# Mutating an antibody Fv against a Desulfurella protein

The target is the dinitrogenase iron-molybdenum cofactor biosynthesis domain-containing protein from Desulfurella.

Target sequence: MKIAIPVKDNSLEIFPRTGQAPYFAIFNDSKFSHLVKNTIEEHDEENASIDHVEFHRKQVEALGDIDAVLVLKIGKHIKQALEEKNIQIIEFPNSDYKNAKELIENYNNKK

Starting Fv, numbered sequentially along each chain: VH: EVQLQQSGAELVKPGASVKLSCTASGFKFLFYQMHWVKQRPEKGLEWIGRILTIINLIKYDPKFQDKATITADTSSNTAYLQLSSLTSEDTAVYYCAGSNSVSLKYWGQGTTLTVSS VL: DIQMTQSPASLSASVGETVTITCRASGNIGDNVAWYQQKQGKSPQLLVYNADKLADGVPSRFSGSGSGTQYSLKINSLQPEDFGSYYCQHTLDYPYTFGGGTKLEIK

Structure prediction before any mutation:
């Protein structure tokens, strides 16, 4: 099971805007594997002259063969790109877990 | 098509425990959040807690922390709600609800729990 | 924890009328609001998510609106099948609490 989580950098701090994340942390069977850098330049989601879905298709292609993304929030264009690849999208807004490794490795949840 | 099938009505005595079940079909259970909701007679809806099944992450409303235990079995696509130390205040209909997000798209039919001496 | 204050608690209306149900959050929840309909003896059904997005299969006479702390569900041209109870829920962070509900009855 391969899960991608949008993160700020190699600290694995969860990044709240999935499509704007600098990196995705890839977890394989609940263990951190590697980072995927999101090197596509910043763009304005409101700029109608940019093909926003194609921009995000390239981001999704770079993730490789993943099963799901686990995110705080997700915009419609990257959501469409993920759905085209049959990648499952799990939206989990919360204030308790700020680190992707801490979130994934917590199998026995505190009440 | 997604369906959530809940276990049947329960009549139990005060002080006992009960385990309610919710079996999912027609969606990828592993990628969904399973929520539990209490509704007392002529009362509103109360959120109990949820399990994020892919990572087994469980969260409760603090007022249910010592009453409820939520678990899931991914091999049977079943979520469970265990209620302990039952009192008359636990008499209610209990719903499971599921979604890939926090807005509750799919609901079970409800399980009536009656706690009676 | 965010509290959702829903009003009115009960409402009588006739078929064909337009009604509005409101929810107030104790803090800013953005667009993180869902609305549910529960007909008597039935499970709740999702009507609206993200404050103003209609769930699949929900008639267009339903609409959600609001931002910040103030949210509304509007039902235009009430139909006989619309009578029942309505609940808001915030979806910002756990616990995802519900409003107290509004019972919509036929006049």
């Amino acid at each position: 099971m391969k899960i991608a989580i949008p993160v700020k950098d190699n600290s694995l701090e969860i990044f709240p805007r999935t499509g704007q994340a600098p990196y995705f942390a890839i977890f394989n069977d609940s263990k951190f594997s590697h980072l995927v850098k999101n090197t596509i330049e910043e763009h304005d989601e409101e700029n109608a002259s940019i093909d926003h879905v194609e921009f995000h298709r390239k981001q999704v292609e770079a993730l490789g063969d993943i099963d799901a993304v686990l995110v705080l929030k997700i915009g419609k264009h990257i959501k469409q790109a993920l759905e085209e690849k049959n990648i499952q999208i799990i939206e989990f807004p919360n204030s308790d877990y700020k680190n992707a490794k801490e979130l994934i490795e917590n199998y026995n949840n505190k009440k | 098509e997604v369906q959530l099938q809940q276990s049947g009505a329960e009549l139990v005595k005060p002080g006992a425990s009960v385990k309610l079940s919710c079996t999912a079909s027609g969606f990828k259970f592993l990628f969904y959040q399973m929520h539990w909701v209490k509704q007392r007679p002529e009362k509103g809806l109360e959120w109990i807690g949820r399990i994020l099944t892919i990572i087994n992450l469980i969260k409760y409303d603090p007022k249910f922390q010592d009453k409820a235990t939520i678990t899931a079995d991914t091999s049977s696509n079943t979520a469970y709600l265990q209620l302990s130390s039952l009192t008359s205040e636990d008499t209610a209909v209990y719903y499971c609800a599921g979604s890939n997000s926090v807005s509750l798209k799919y609901w079970g039919q409800g399980t009536t729990l009656t706690v009676s001496s | 924890d965010i509290q959702m204050t829903q009003s009115p608690a009960s409402l009588s209306a006739s078929v064909g009328e337009t009604v509005t149900i409101t929810c107030r959050a104790s803090g800013n929840i953005g667009d993180n609001v869902a609305w549910y309909q529960q007909k008597q003896g039935k499970s709740p059904q999702l009507l609206v998510y993200n404050a103003d997005k209609l769930a699949d299969g929900v008639p267009s006479r339903f609409s959600g609106s609001g931002s910040g702390t103030q949210y509304s569900l509007k039902i235009n041209s009430l139909q006989p099948e619309d009578f029942g109870s309505y609940y808001c829920q915030h979806t910002l962070d756990y616990p995802y609490t519900f409003g107290g509900g509004t019972k919509l009855e036929i006049k």

All structures here are modelled, and the effects on binding are estimates that no experiment has tested.

## CDR-H1 and CDR-H2

Candidate 1, VH F31→L/I54→L, pushes predicted binding below that of the starting design, our current lead. In CDR-H1, the F31 ring covers target M1, A68, Q88 and I90, whereas leucine reaches only M1 and Q88. In CDR-H2, L54 keeps target I3 but also loses I90. Thinner coverage of this largely nonpolar patch is a likely cause.

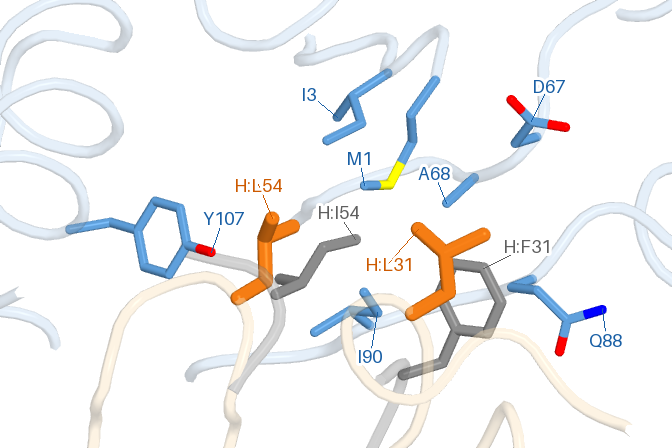
VH F31→L/I54→L, with old side chains in gray, new ones in orange, and target residues including M1, I3, Q88 and I90 in blue. Each close-up shows one of several predicted models, with close polar atoms joined by dashes; only those that persist from model to model count as bonds in the text.

For candidate 2, VH F31→G/I58→D, we expect weaker binding than the current lead's. Glycine has no side chain to replace the ring and only grazes target Q88 and I90. VH position 58 trades its backbone hydrogen bond to target N109 for bonds to target Y107, which apparently do not make up for the lost packing.

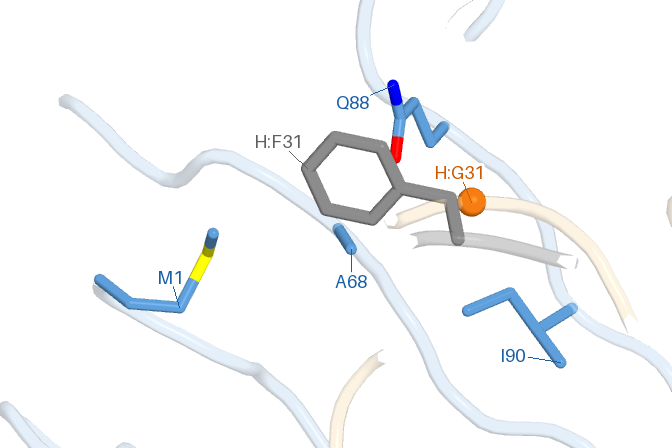
VH F31→G beside target M1, A68, Q88 and I90.

## Loops from both chains

Modelled with the target, candidate 3, VH S101→E/VL Y94→M, seems a weaker binder. In CDR-H3, serine rests against target E91; glutamate gains a salt bridge to target K79 but brings a like charge near E91. In CDR-L3, methionine loses tyrosine's hydrogen bond and packing with target D96. Either change could be responsible.

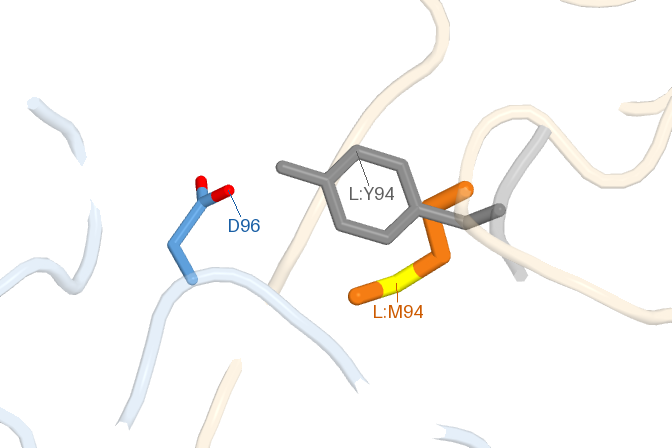
VL Y94→M beside target D96.

Candidate 4 modifies the binder through VH F31→G/VL N32→S, and predicted affinity falls sharply. No reliable complex emerges, so the new contacts are unknown. VL N32, in CDR-L1, only brushes target K73, which makes the missing VH ring the more obvious suspect, although the same glycine costs less in candidate 2.

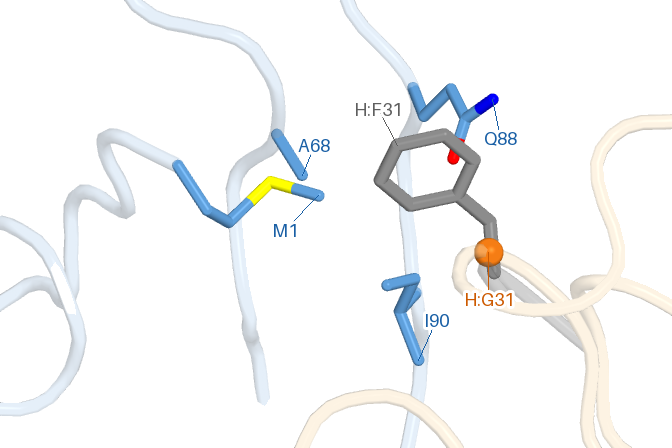
VH F31→G near target M1, A68, Q88 and I90.

Once VH I55→V/VL D31→R is made in candidate 5, the predicted interaction is severely undermined, and the Fv cannot be placed with confidence. Valine shortens a side chain that lies against target L103. Arginine reverses the charge of the aspartate paired with target K73, plausibly turning attraction into repulsion.

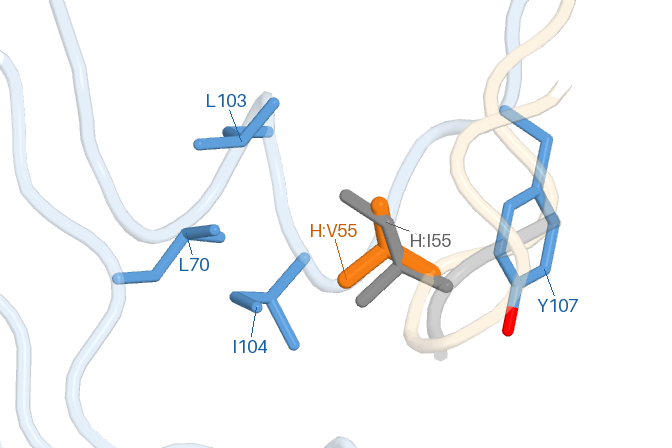
VH I55→V beside target L70, L103, I104 and Y107.

## Around target I90 and F92

Candidate 6, VH L52→Y/VL L92→V, drives predicted binding far downward and leaves the binding mode unresolved. In the current lead, VH L52 of CDR-H2 sits against target F92, while VL L92 of CDR-L3 hardly reaches target P93. Tyrosine may be too bulky or polar for the VH site.

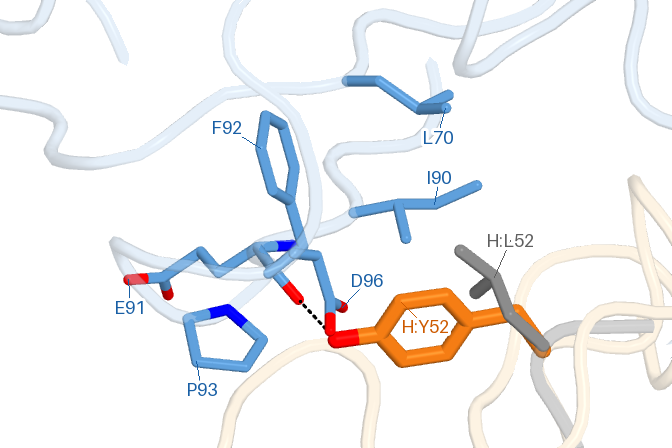
VH L52→Y near target L70, I90 and F92.

For candidate 7, VH L57→F/S101→R, we expect weaker binding than the current lead's. At CDR-H2 position 57, phenylalanine keeps target Y97 and gains L103 but gives up F92 and N109. Arginine forms a salt bridge with target E91, yet approaches the positive K79. With opposite target charges nearby, VH position 101 seems awkward for a charge of either sign.

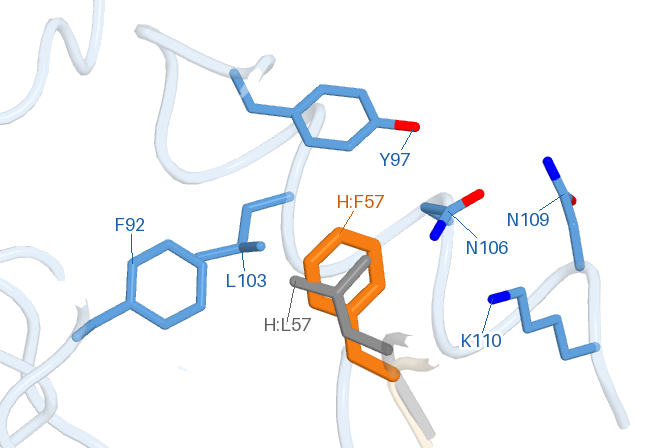
VH L57→F among target F92, Y97, L103 and N109.

Candidate 8, VH F31→I/I58→T, appears to bind more weakly in the modelled complex. Isoleucine retains only target M1 from the ring's patch, and threonine loses the backbone bond to target N109. The Fv shifts, breaking the backbone hydrogen bond between VH N100 and target E91. Hydrophobicity alone appears insufficient at VH position 31.

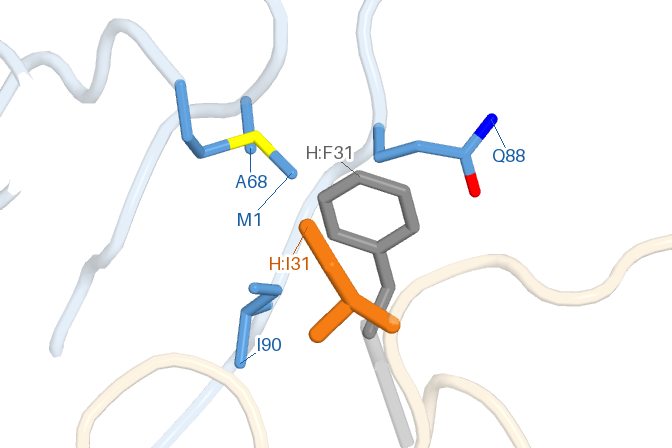
VH F31→I beside target M1, A68, Q88 and I90.

Candidate 9 introduces VH L52→H/VL L92→Y, and predicted affinity drops steeply, with no dependable structure to inspect. A polar ring again replaces the leucine against target F92, suggesting that this site prefers an aliphatic side chain. However, VL L92 changes both here and in candidate 6, so its role cannot be separated.

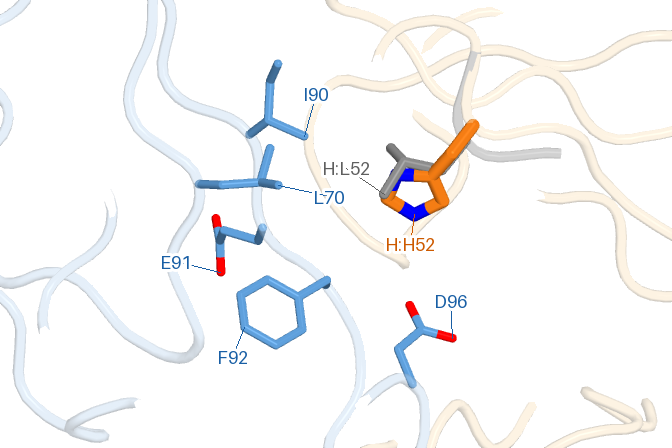
VH L52→H near target I90, E91 and F92.

## CDR-L3 and the target's P93–D96 loop

Once VL D93→S/Y94→H is made in candidate 10, the predicted interaction is greatly weakened and its geometry becomes uncertain. In the current lead, VL D93 touches target N94 and hydrogen-bonds to S95, while VL Y94 bonds to target D96. Shortening both side chains may release this loop.

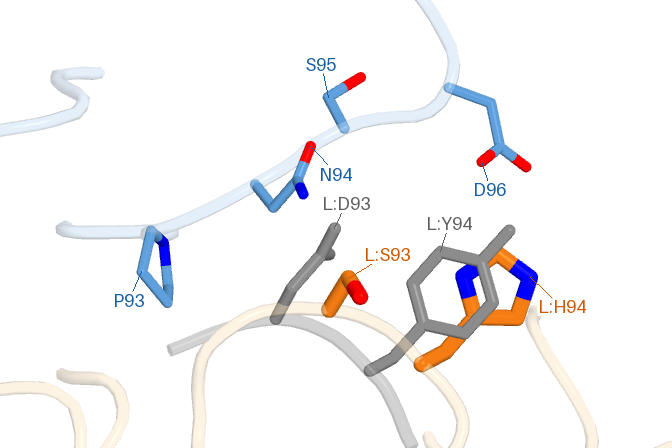
VL D93→S/Y94→H beside target P93, N94, S95 and D96.

Candidate 11, VL T91→P/Y94→F, leaves predicted binding about where it is, and the current lead stays. Proline, like threonine, merely skims target P93. Phenylalanine loses the contacts with target D96, while VL Y96 gains packing against target P93. The hydrogen bond from VL Y94 therefore looks dispensable, at least in this pairing.

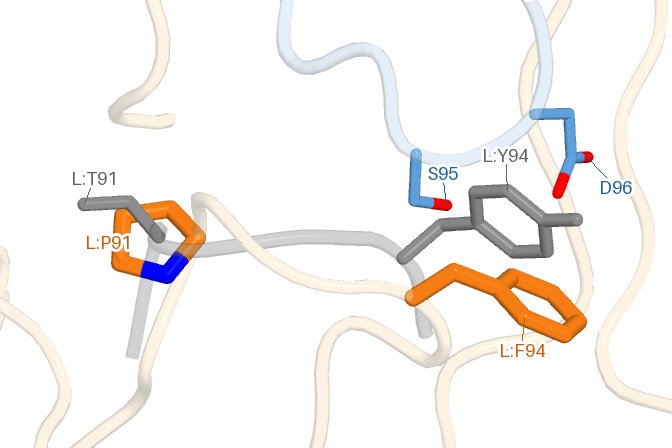
VL T91→P/Y94→F near target S95 and D96.

## The VH loops and their VL neighbors

For candidate 12, VH I55→L/I58→Y, we expect stronger binding, and it becomes the current lead. Leucine keeps target L103 and also reaches I104 on the same helix. Tyrosine preserves the backbone bond to target N109 and adds packing there, while VH framework residue T69 gains a hydrogen bond to target K111. Broader contact with the target's C-terminal region probably explains the gain.

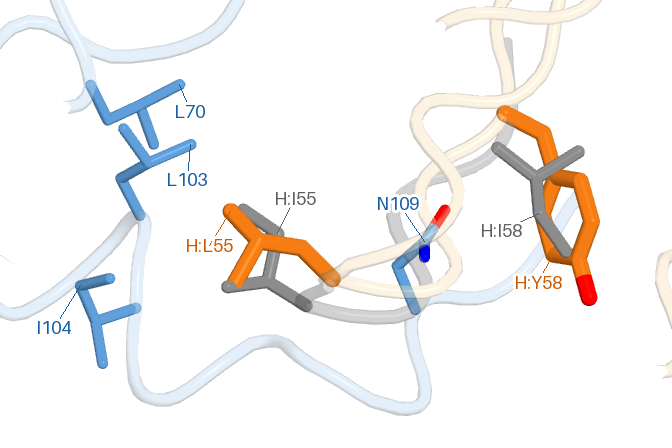
VH I55→L/I58→Y beside target L70, L103, I104 and N109.

Candidate 13 adds VH Q33→H/VL N32→Y and, modelled with the target, seems a stronger binder. In CDR-H1, histidine keeps glutamine's hydrogen bond to the target E91 backbone and lays its ring against I90, while VH I54 exchanges target I90 for M1. The tyrosine lightly touches target L72 and K73, where asparagine has no lasting contact. Histidine offers the clearer rationale, but neither mutation is tested alone, and both enter the current lead.

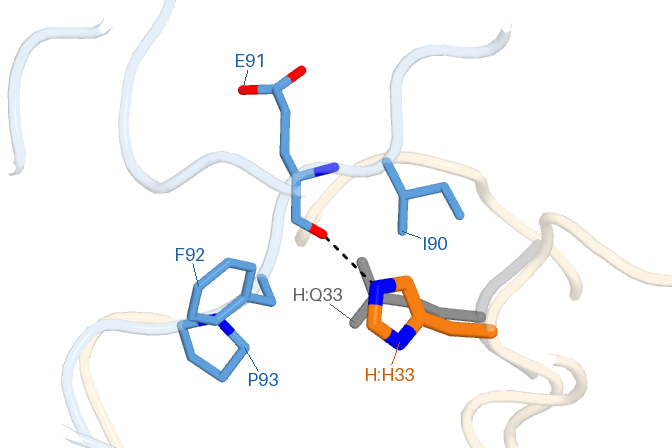
VH Q33→H beside target I90, E91, F92 and P93.

Candidate 14 alters the current lead through VH K28→Y/S101→D, and predicted affinity falls sharply. In CDR-H1, tyrosine lies against target Q88 just as lysine does. Aspartate keeps serine's contact with target E91 but sets a negative charge beside it, making repulsion the likelier explanation.

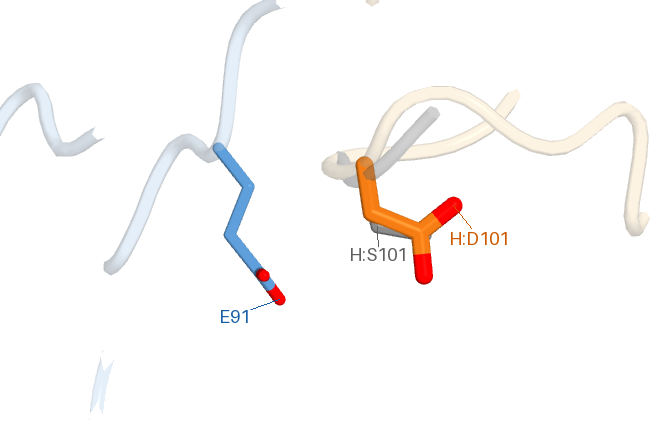
VH S101→D beside target E91.

Once VH F31→L/Y58→Q is made in candidate 15, the predicted interaction is badly undermined, and no trustworthy arrangement is found. The mutations remove one ring from the patch around target I90 and another from target N109. Losing both packing surfaces may be more than the interface tolerates.

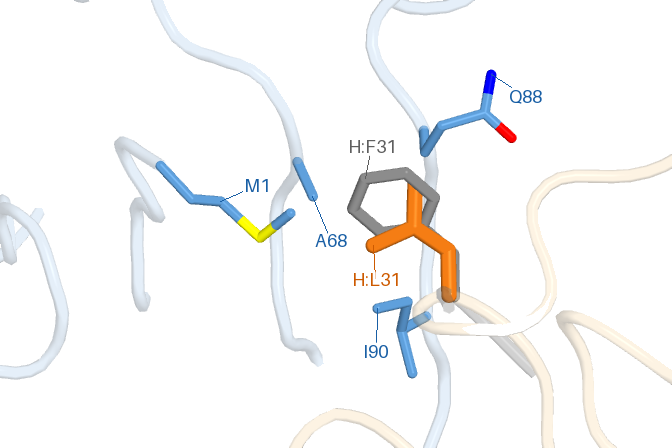
VH F31→L near target M1, A68, Q88 and I90.

Candidate 16, VH I54→L/VL Y96→F, pushes predicted binding upward and becomes the current lead. Leucine keeps target M1 but loses I3, and phenylalanine in CDR-L3 rests on target P93 as tyrosine does. These contacts do not explain the gain, which may arise nearby: VH L52 and L57 regain packing on target F92, and VL Y32 settles against target K73. VH I54→L also appears in candidate 1, so a losing pair need not rule out each of its mutations.

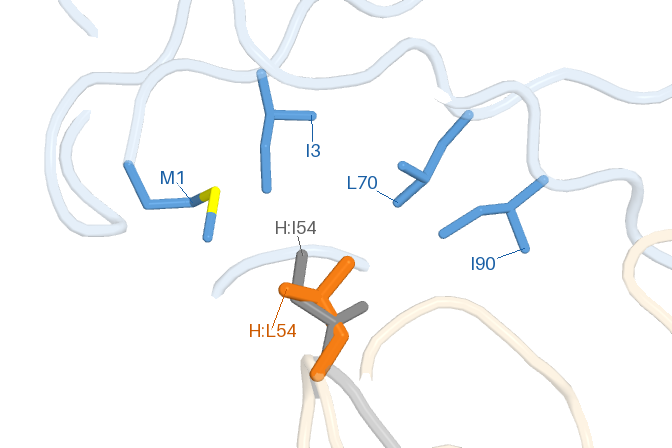
VH I54→L among target M1, I3, L70 and I90.

## The whole interface

Candidate 16 is the best design overall, with predicted binding far stronger than at the start. It carries VH Q33→H/I54→L/I55→L/I58→Y and VL N32→Y/Y96→F.

Final sequences: VH: EVQLQQSGAELVKPGASVKLSCTASGFKFLFYHMHWVKQRPEKGLEWIGRILTLLNLYKYDPKFQDKATITADTSSNTAYLQLSSLTSEDTAVYYCAGSNSVSLKYWGQGTTLTVSS VL: DIQMTQSPASLSASVGETVTITCRASGNIGDYVAWYQQKQGKSPQLLVYNADKLADGVPSRFSGSGSGTQYSLKINSLQPEDFGSYYCQHTLDYPFTFGGGTKLEIK

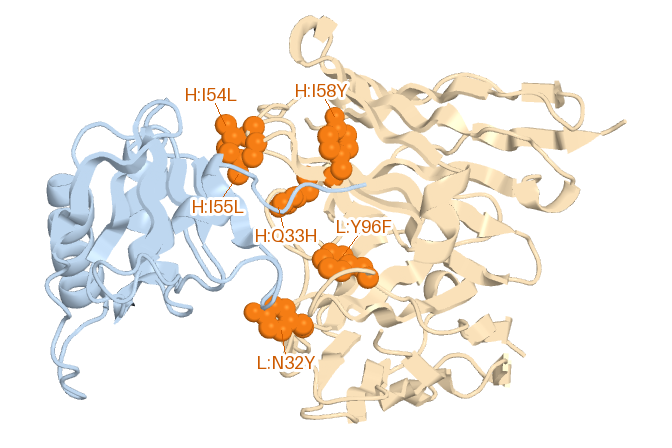
The final complex, with the target in pale blue, the binder in pale orange and the mutated side chains as orange spheres.

The predictions favor nonpolar packing anchored by hydrogen bonds to the target's backbone. In VH, this means phenylalanine at 31 over target M1, A68, Q88 and I90, leucines at 52 and 57 against target F92, and leucine at 55 on the helix. VH H33 and N100 hold the target E91 backbone, and VH Y58 bonds to target N109. In VL, the favored design has an acidic D31 and an aromatic Y32 at target K73, D93 bonding to target S95, and rings at 94 and 96 beside target P93.

The predictions disfavor smaller side chains at VH 31, polar rings at VH 52, either charge at VH 101, a positive charge at VL 31, and replacing VL D93 and Y94 together. Because every candidate carries two mutations, each of these single-position preferences remains an inference.